# A nanobody against the UPF0033 protein of Ostreibacterium oceani

A lone arginine supplies the only positive charge in this site on the UPF0033 domain-containing protein from Ostreibacterium oceani. The rest is a largely helical surface of hydrophobic side chains bordered by acidic ones. All structures and binding effects described here are computed, and none is measured.

Target sequence: MPHAAETQTEPHCEPLCDGQATPFADETITEIVDARGLICPLPVLKTRLALSTMQSGQCVQVMATDATSQDDMPVFAELTGHTLRKKTTLHENGQAVFVYLFEAK

Starting nanobody: QVQLQESGGGLVQAGGSLRLSCAASGTTVSSNHWGWYRQAPGKQREWVAGILRGGIAEYADFVKGRFTISRDNAKNTVFLQMNSLKPEDTAVYYCNRITATGKPSDDPWGKGTQVTVSS

Folding the sequences together gives this model.
């Protein structure tokens, strides 16, 4: 789709805890990785694990609350060749939730 | 100011092993992502291996299964264990910090350490 590579920057969604928020509504998502509450290195490790089972071009949405993921996820993508297509920050009960969309290499 | 000093290179026959060290000063190894890069004559520097600050290691396809990146936070040092060396691995090897964009930092590169693999 021509929307590839554009960052989703306007989160309009309610807290993610109800499971209905989809900040990347234009994307086909094969898997959701919920890494909220986990600390480094677990968000990246779970992301790597999910991508390792995916076919090229499939997408995974990853949710994390550890702020270090904001630095770790782009580096992971660059080193592995997976594409970090989009990222955004949402709220869950006043807590920032960092949401990432990866496309498998 | 960050200073990086690579060591451990040398001349080795194909199939041999070397362990490279990257001593860092002016920064903390545990607080950063680190990469090993190499440059053969007439070629551009290329990424070889990386270790994220949380300890996850990643490798270029051409070295998987043969090289291992590691670090010793107490010694403020990053290592590259190189096994099953091939003549194609001949290059000057460098370390650097990896920025949030996945690129090497703007810190001055060290002098590097020469690895020469004879057939």
């Amino acid at each position: 789709m021509p929307h590839a590579a554009e960052t989703q920057t306007e989160p309009h969604c309610e807290p993610l805890c109800d499971g209905q928020a989809t900040p990347f509504a234009d994307e086909t998502i094969t898997e959701i990785v919920d890494a909220r509450g986990l600390i480094c290195p677990l968000p990246v490790l779970k992301t790597r694990l999910a991508l390792s089972t995916m076919q090229s071009g499939q997408c995974v949405q990853v949710m994390a609350t550890d702020a270090t993921s904001q630095d770790d996820m782009p580096v992971f993508a660059e080193l592995t060749g997976h594409t970090l297509r989009k990222k955004t920050t949402l709220h869950e009960n006043g807590q920032a939730v960092f949401v990432y969309l990866f496309e498998a290499k | 100011q960050v200073q990086l000093q690579e060591s451990g290179g040398g001349l080795v026959q194909a199939g041999g092993s070397l362990r490279l060290s990257c001593a860092a000063s002016g920064t903390t190894v545990s607080s950063n992502h680190w990469g090993w890069y190499r440059q053969a004559p007439g070629k551009q520097r290329e990424w070889v291996a990386g270790i994220l600050r949380g300890g996850i290691a990643e490798y270029a396809d051409f070295v998987k299964g043969r090289f291992t990146i590691s670090r010793d936070n107490a010694k403020n040092t990053v290592f590259l264990q190189m096994n099953s060396l091939k003549p194609e691995d001949t290059a000057v090897y460098y370390c650097n910090r990896i920025t949030a964009t996945g690129k090497p930092s703007d810190d001055p590169w060290g002098k590097g350490t020469q690895v020469t693999v004879s057939s």

Numbering runs sequentially along each chain, without an antibody numbering scheme. The arginine is target R48, and it forms a salt bridge with nanobody E58 in CDR2. From the same loop, R53 pairs with target D71 and D72, while I56 covers target P41, V44 and L45. The nanobody's H33, W47, L52 and I98 gather around target V75 and L79. Each candidate is made from the best design so far, the template, and compared with it.

## 1. D107->G

With D107->G in CDR3, computed binding goes down. Neither the aspartate nor the glycine keeps a lasting hold on the target, so the contacts offer no explanation. Glycine may loosen the loop, or the charge may matter indirectly. The template keeps D107.

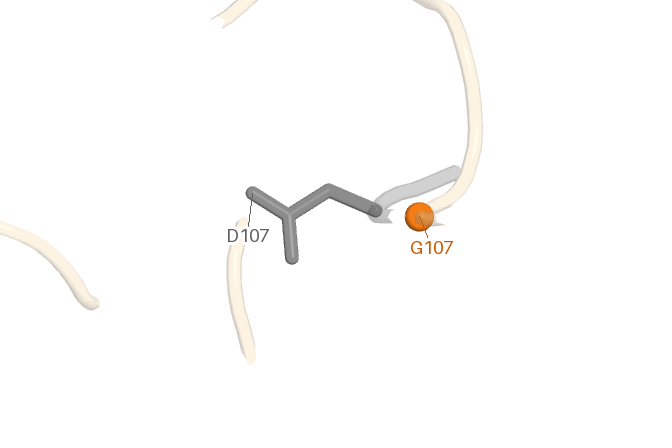
D107->G, with no target residue near enough to draw; close-ups show the old side chain in gray, the new one in orange and target residues in blue. Dashes in these pictures mark polar contacts in a single prediction; a bond that most other predictions lack is treated as absent in the text.

## 2. G102->D

The CDR3 replacement G102->D is strongly disfavored by the calculation. The glycine just grazes target V75 and E78, and with aspartate the complex can no longer be modelled reliably. A side chain may simply not fit this close to the helix, and a negative one could also be repelled by E78. Glycine stays.

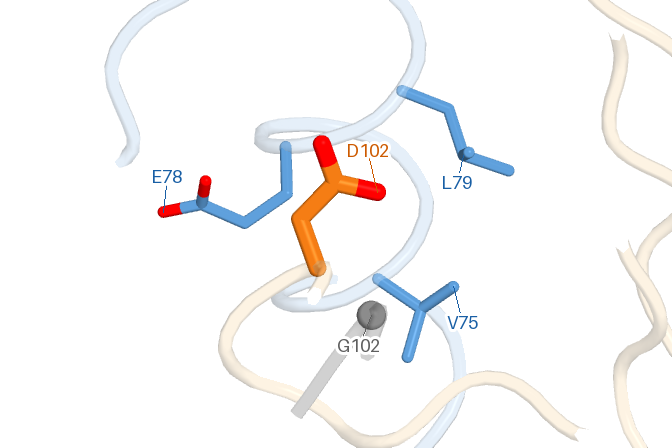
G102->D beside target V75, E78 and L79.

## 3. I98->F/G102->Y

Making I98->F/G102->Y together in CDR3 is predicted to diminish binding sharply. In the template, I98 rests on target V75 and L79 and G102 skims the same helix, but the candidate has no dependable binding mode. The aromatic rings may crowd this stretch, though the blame cannot be assigned to either alone. Both replacements are dropped.

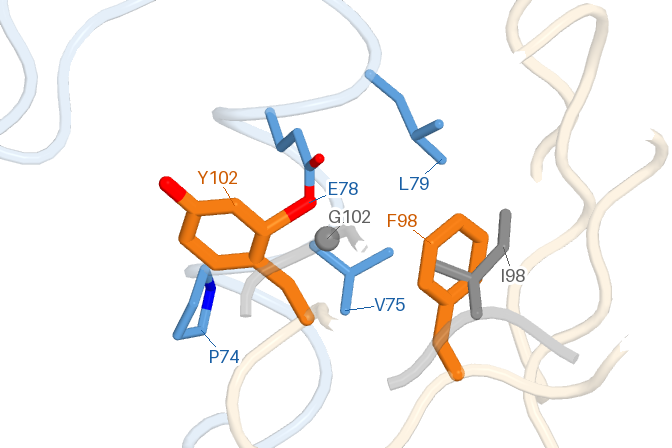
I98->F/G102->Y with target P74, V75, E78 and L79.

## 4. G54->R

When CDR2 receives G54->R, the modelled interaction gets much weaker. G54 lies lightly against the target loop bearing C40 and P41, and the arginine version finds no convincing placement. Glycine permits close approach and backbone angles that other residues resist, and either property could be needed here. The template is unchanged.

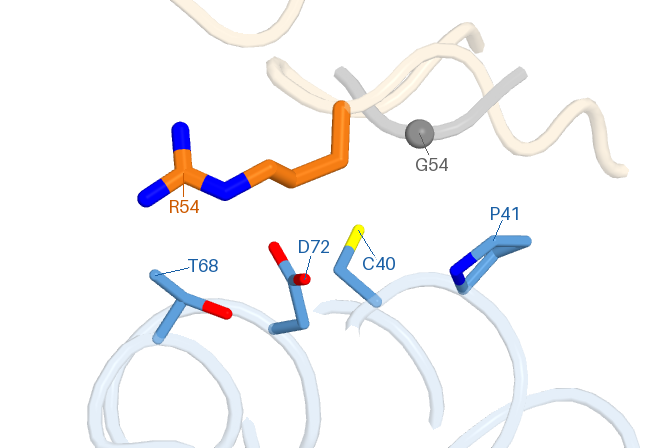
G54->R near target C40, P41, T68 and D72.

## 5. D106->G

D106->G, in CDR3, leaves computed binding about where it was. The position has no persistent target contact before or after. Since the same replacement next door was costly, that earlier loss probably reflects something particular to position 107 more than the nanobody's net charge. With nothing gained, D106 remains.

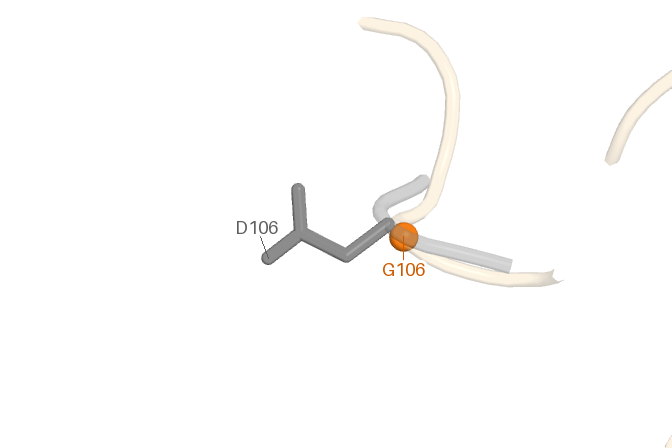
D106->G, with no target residue close enough to appear.

## 6. I56->E

The replacement I56->E in CDR2 is expected to reduce affinity greatly. Isoleucine lies across target P41, V44 and L45, whereas glutamate leaves the docking uncertain. A carboxylate on this nonpolar patch would have to shed water with little in return, and nearby target R48 already has nanobody E58 as a partner. I56 is retained.

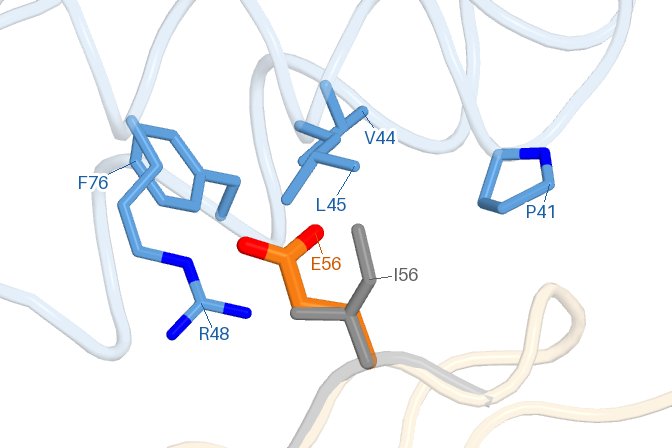
I56->E, laid onto the earlier design's pose, with target P41, V44, L45, R48 and F76.

## 7. L52->I

Computed binding drops with L52->I in CDR2. Leucine leans on target V75, while isoleucine sits against target D72 and F76 instead. The two are equal in size and similarly hydrophobic, so shape is the likely issue: moving the branch closer to the backbone seems to give up a useful fit to V75. Leucine stays.

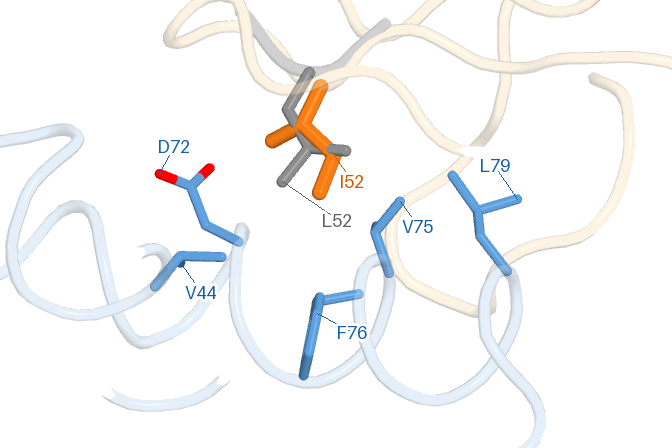
L52->I among target V44, D72, V75, F76 and L79.

## 8. G54->W

The calculation heavily disfavors G54->W in CDR2. The glycine's light contact with target C40 and P41 gives way to a complex that cannot be placed with confidence. Tryptophan and arginine differ greatly in chemistry but are both large, which points to limited room or a backbone that needs glycine. G54 is kept.

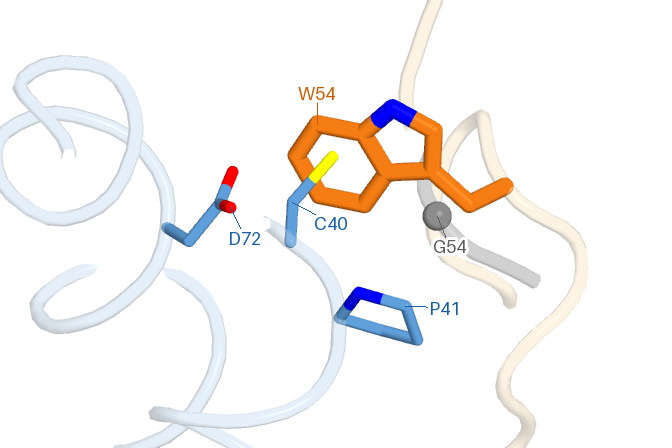
G54->W next to target C40, P41 and D72.

## 9. R53->W/G54->M

With R53->W/G54->M in CDR2, computed binding falls steeply. Template R53 forms salt bridges with target D71 and D72 and a hydrogen bond to the backbone of target T68, while G54 brushes target C40 and P41. No trustworthy complex emerges for the candidate. It both removes a charge and adds bulk at the glycine, and this comparison cannot separate the two. Neither replacement is adopted.

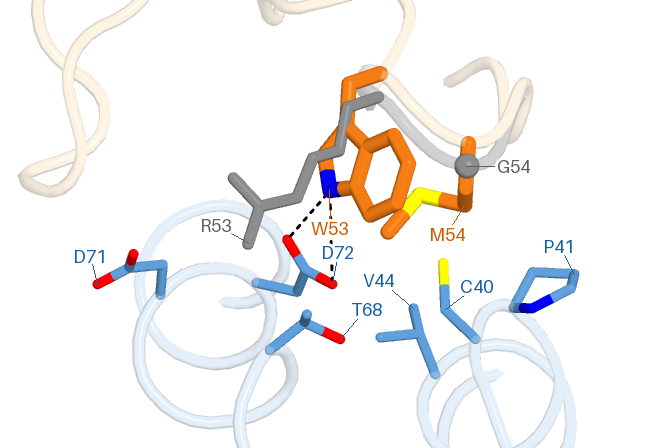
R53->W/G54->M with target C40, P41, V44, T68, D71 and D72.

## 10. R53->W

On its own, R53->W is predicted to diminish binding severely. Again the model settles on no reliable arrangement. Tryptophan cannot reproduce arginine's charge pairing with target D71 and D72, and its rigid ring may fit poorly beside target T68. This replacement is enough to account for the previous result, leaving the effect of methionine at 54 unknown. R53 stays.

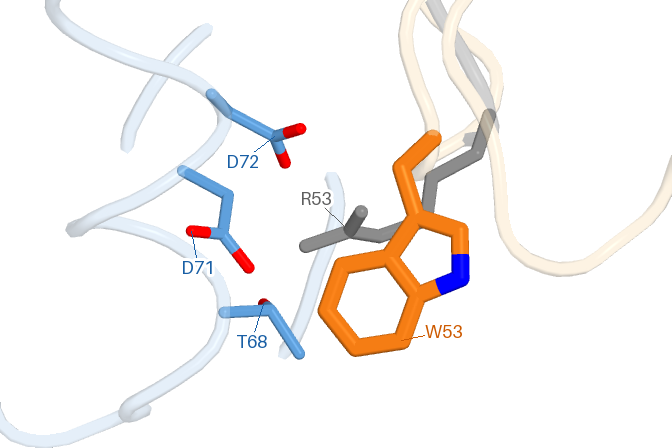
R53->W facing target T68, D71 and D72.

## 11. T28->D/I98->L

Combining T28->D in CDR1 with I98->L in CDR3 is expected to enhance affinity. Position 28 has no stable target contact in either form. I98 lay against target V75 and L79, whereas L98 engages only L79.

Elsewhere, nanobody L52 adds contact with target D72 and F76, and G54 gains a backbone hydrogen bond to D72. Nanobody H33 loses its hydrogen bond to target D71, and R53 its salt bridge to D72. The interface seems to settle into a better fit, though neither replacement can be credited separately. Both enter the template.

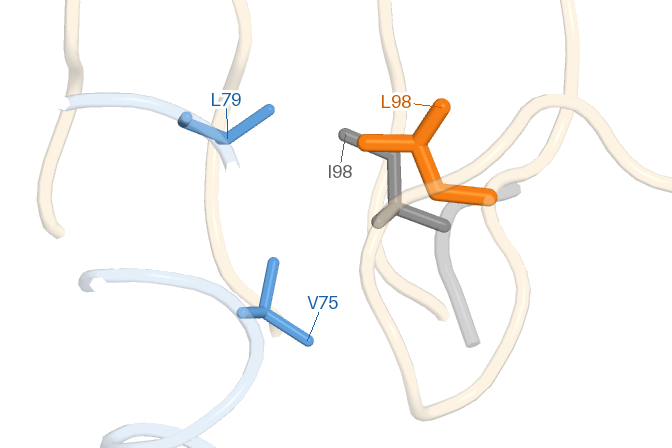
I98->L against target V75 and L79.

## 12. L52->Y

The modelled interaction becomes far weaker with L52->Y in CDR2. Leucine now nestles against target D72, V75 and F76. Tyrosine keeps V75 and F76 and reaches target V44 and L79, but leaves D72. Meanwhile, nanobody G54 loses its backbone hydrogen bond to D72, and E58 comes off F76. The ring probably displaces its neighbors, which, like the isoleucine result, suggests a space suited to leucine's shape. L52 is retained.

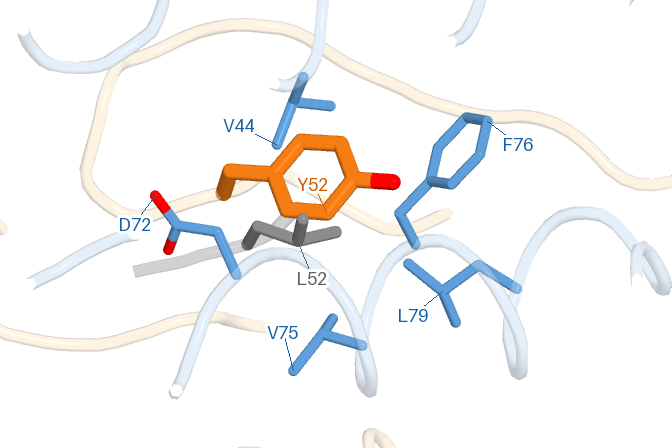
L52->Y surrounded by target V44, D72, V75, F76 and L79.

## 13. G50->A

G50->A, at the start of CDR2, is expected to reduce affinity substantially. Glycine only just reaches target L79, while the alanine methyl presses on it, and nanobody K103 loses its packing against target E78. Extra hydrophobic contact might look helpful, but here it may prop the helix away from the nanobody. The template keeps G50.

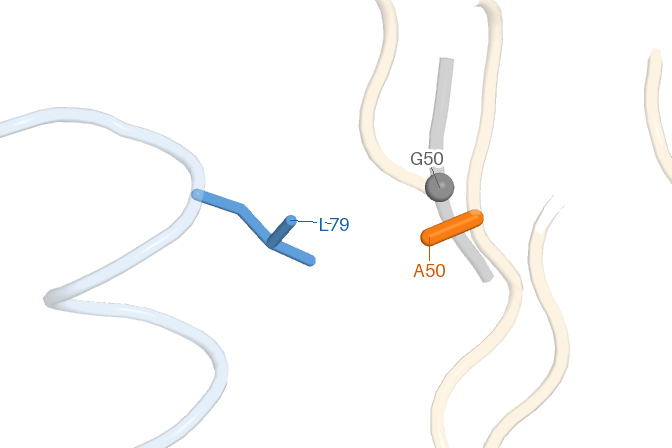
G50->A opposite target L79.

## 14. I56->H

The CDR2 replacement I56->H is favored by the calculation. Histidine keeps isoleucine's contact with target V44 and L45 and trades target P41 for R48, although nanobody A57 loses a backbone hydrogen bond to R48. A flat, mostly neutral ring can plausibly cover nonpolar atoms and lie alongside an arginine without the cost of burying a charge, as glutamate would have to. H56 joins the template.

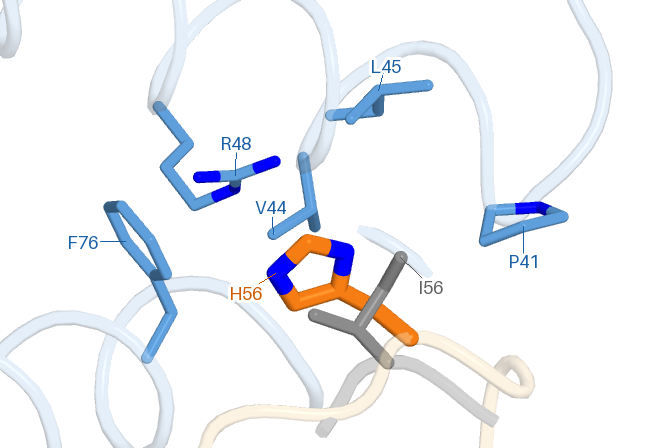
I56->H with target P41, V44, L45, R48 and F76.

## 15. T101->N

T101->N in CDR3 is predicted to boost binding. Threonine makes glancing contact with target V75 and E78, asparagine only with E78, and nanobody K103 loses a salt bridge to E78. These contacts do not explain the gain. Asparagine often suits tight turns, so an effect on loop shape is possible. N101 is carried forward.

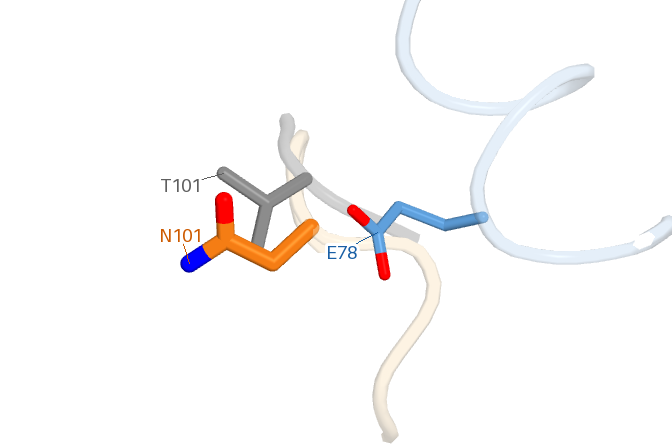
T101->N near target E78.

## 16. G102->I

With G102->I in CDR3, computed binding goes down a long way. Glycine skims target V75, E78 and L79, whereas isoleucine lies against E78 and makes a backbone hydrogen bond to it. Those new contacts do not account for the loss. Since aspartate also fared badly, the likely common cause is that a side chain here crowds the helix or strains the loop. G102 stays.

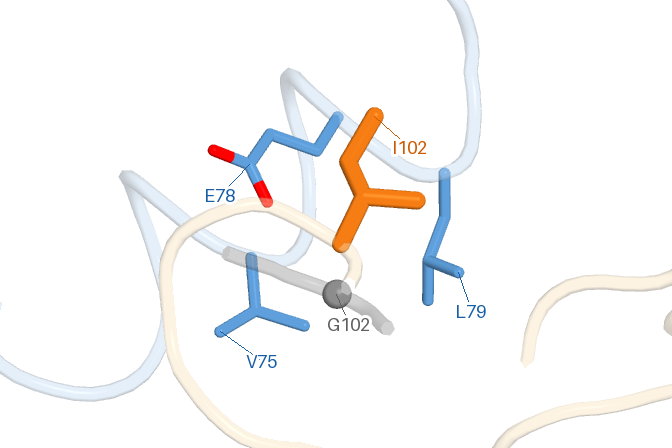
G102->I alongside target V75, E78 and L79.

## The resulting design

The best design is candidate 15, carrying T28->D/I56->H/I98->L/T101->N. Its predicted binding is far stronger than that of the starting nanobody, and its interface is modelled with confidence.

Final sequence: QVQLQESGGGLVQAGGSLRLSCAASGTDVSSNHWGWYRQAPGKQREWVAGILRGGHAEYADFVKGRFTISRDNAKNTVFLQMNSLKPEDTAVYYCNRLTANGKPSDDPWGKGTQVTVSS

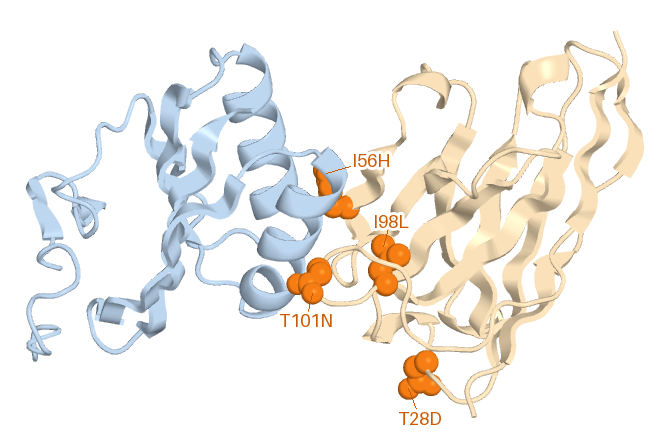
The whole final complex, with the target in pale blue, the nanobody in pale orange and side chains that differ from the start as orange spheres.

## What this target wants

The predictions favor a closely fitted cover for target V75, F76 and L79, with complementary charges on either side. Leucine suits nanobody position 52 better than isoleucine or tyrosine. H33 lies against target D71, D72 and V75, while W47 and L98 meet L79. Leucine at 98 is supported only in combination with D28.

Among the charges, the models favor arginine at 53, paired with target D71. Nanobody E58 bridges to target R48 and rests on F76, L79 and T80, though no replacement tests it. At 56, facing target V44, L45 and R48, histidine is preferred to isoleucine, and glutamate is strongly disfavored.

The calculations also favor glycine at 50, 54 and 102, where the nanobody passes close to the target, along with N101 and D107 in CDR3 for reasons the contacts leave open. What they mostly warn against is added bulk at the interface: here, even a methyl group that makes a new contact can weaken predicted binding.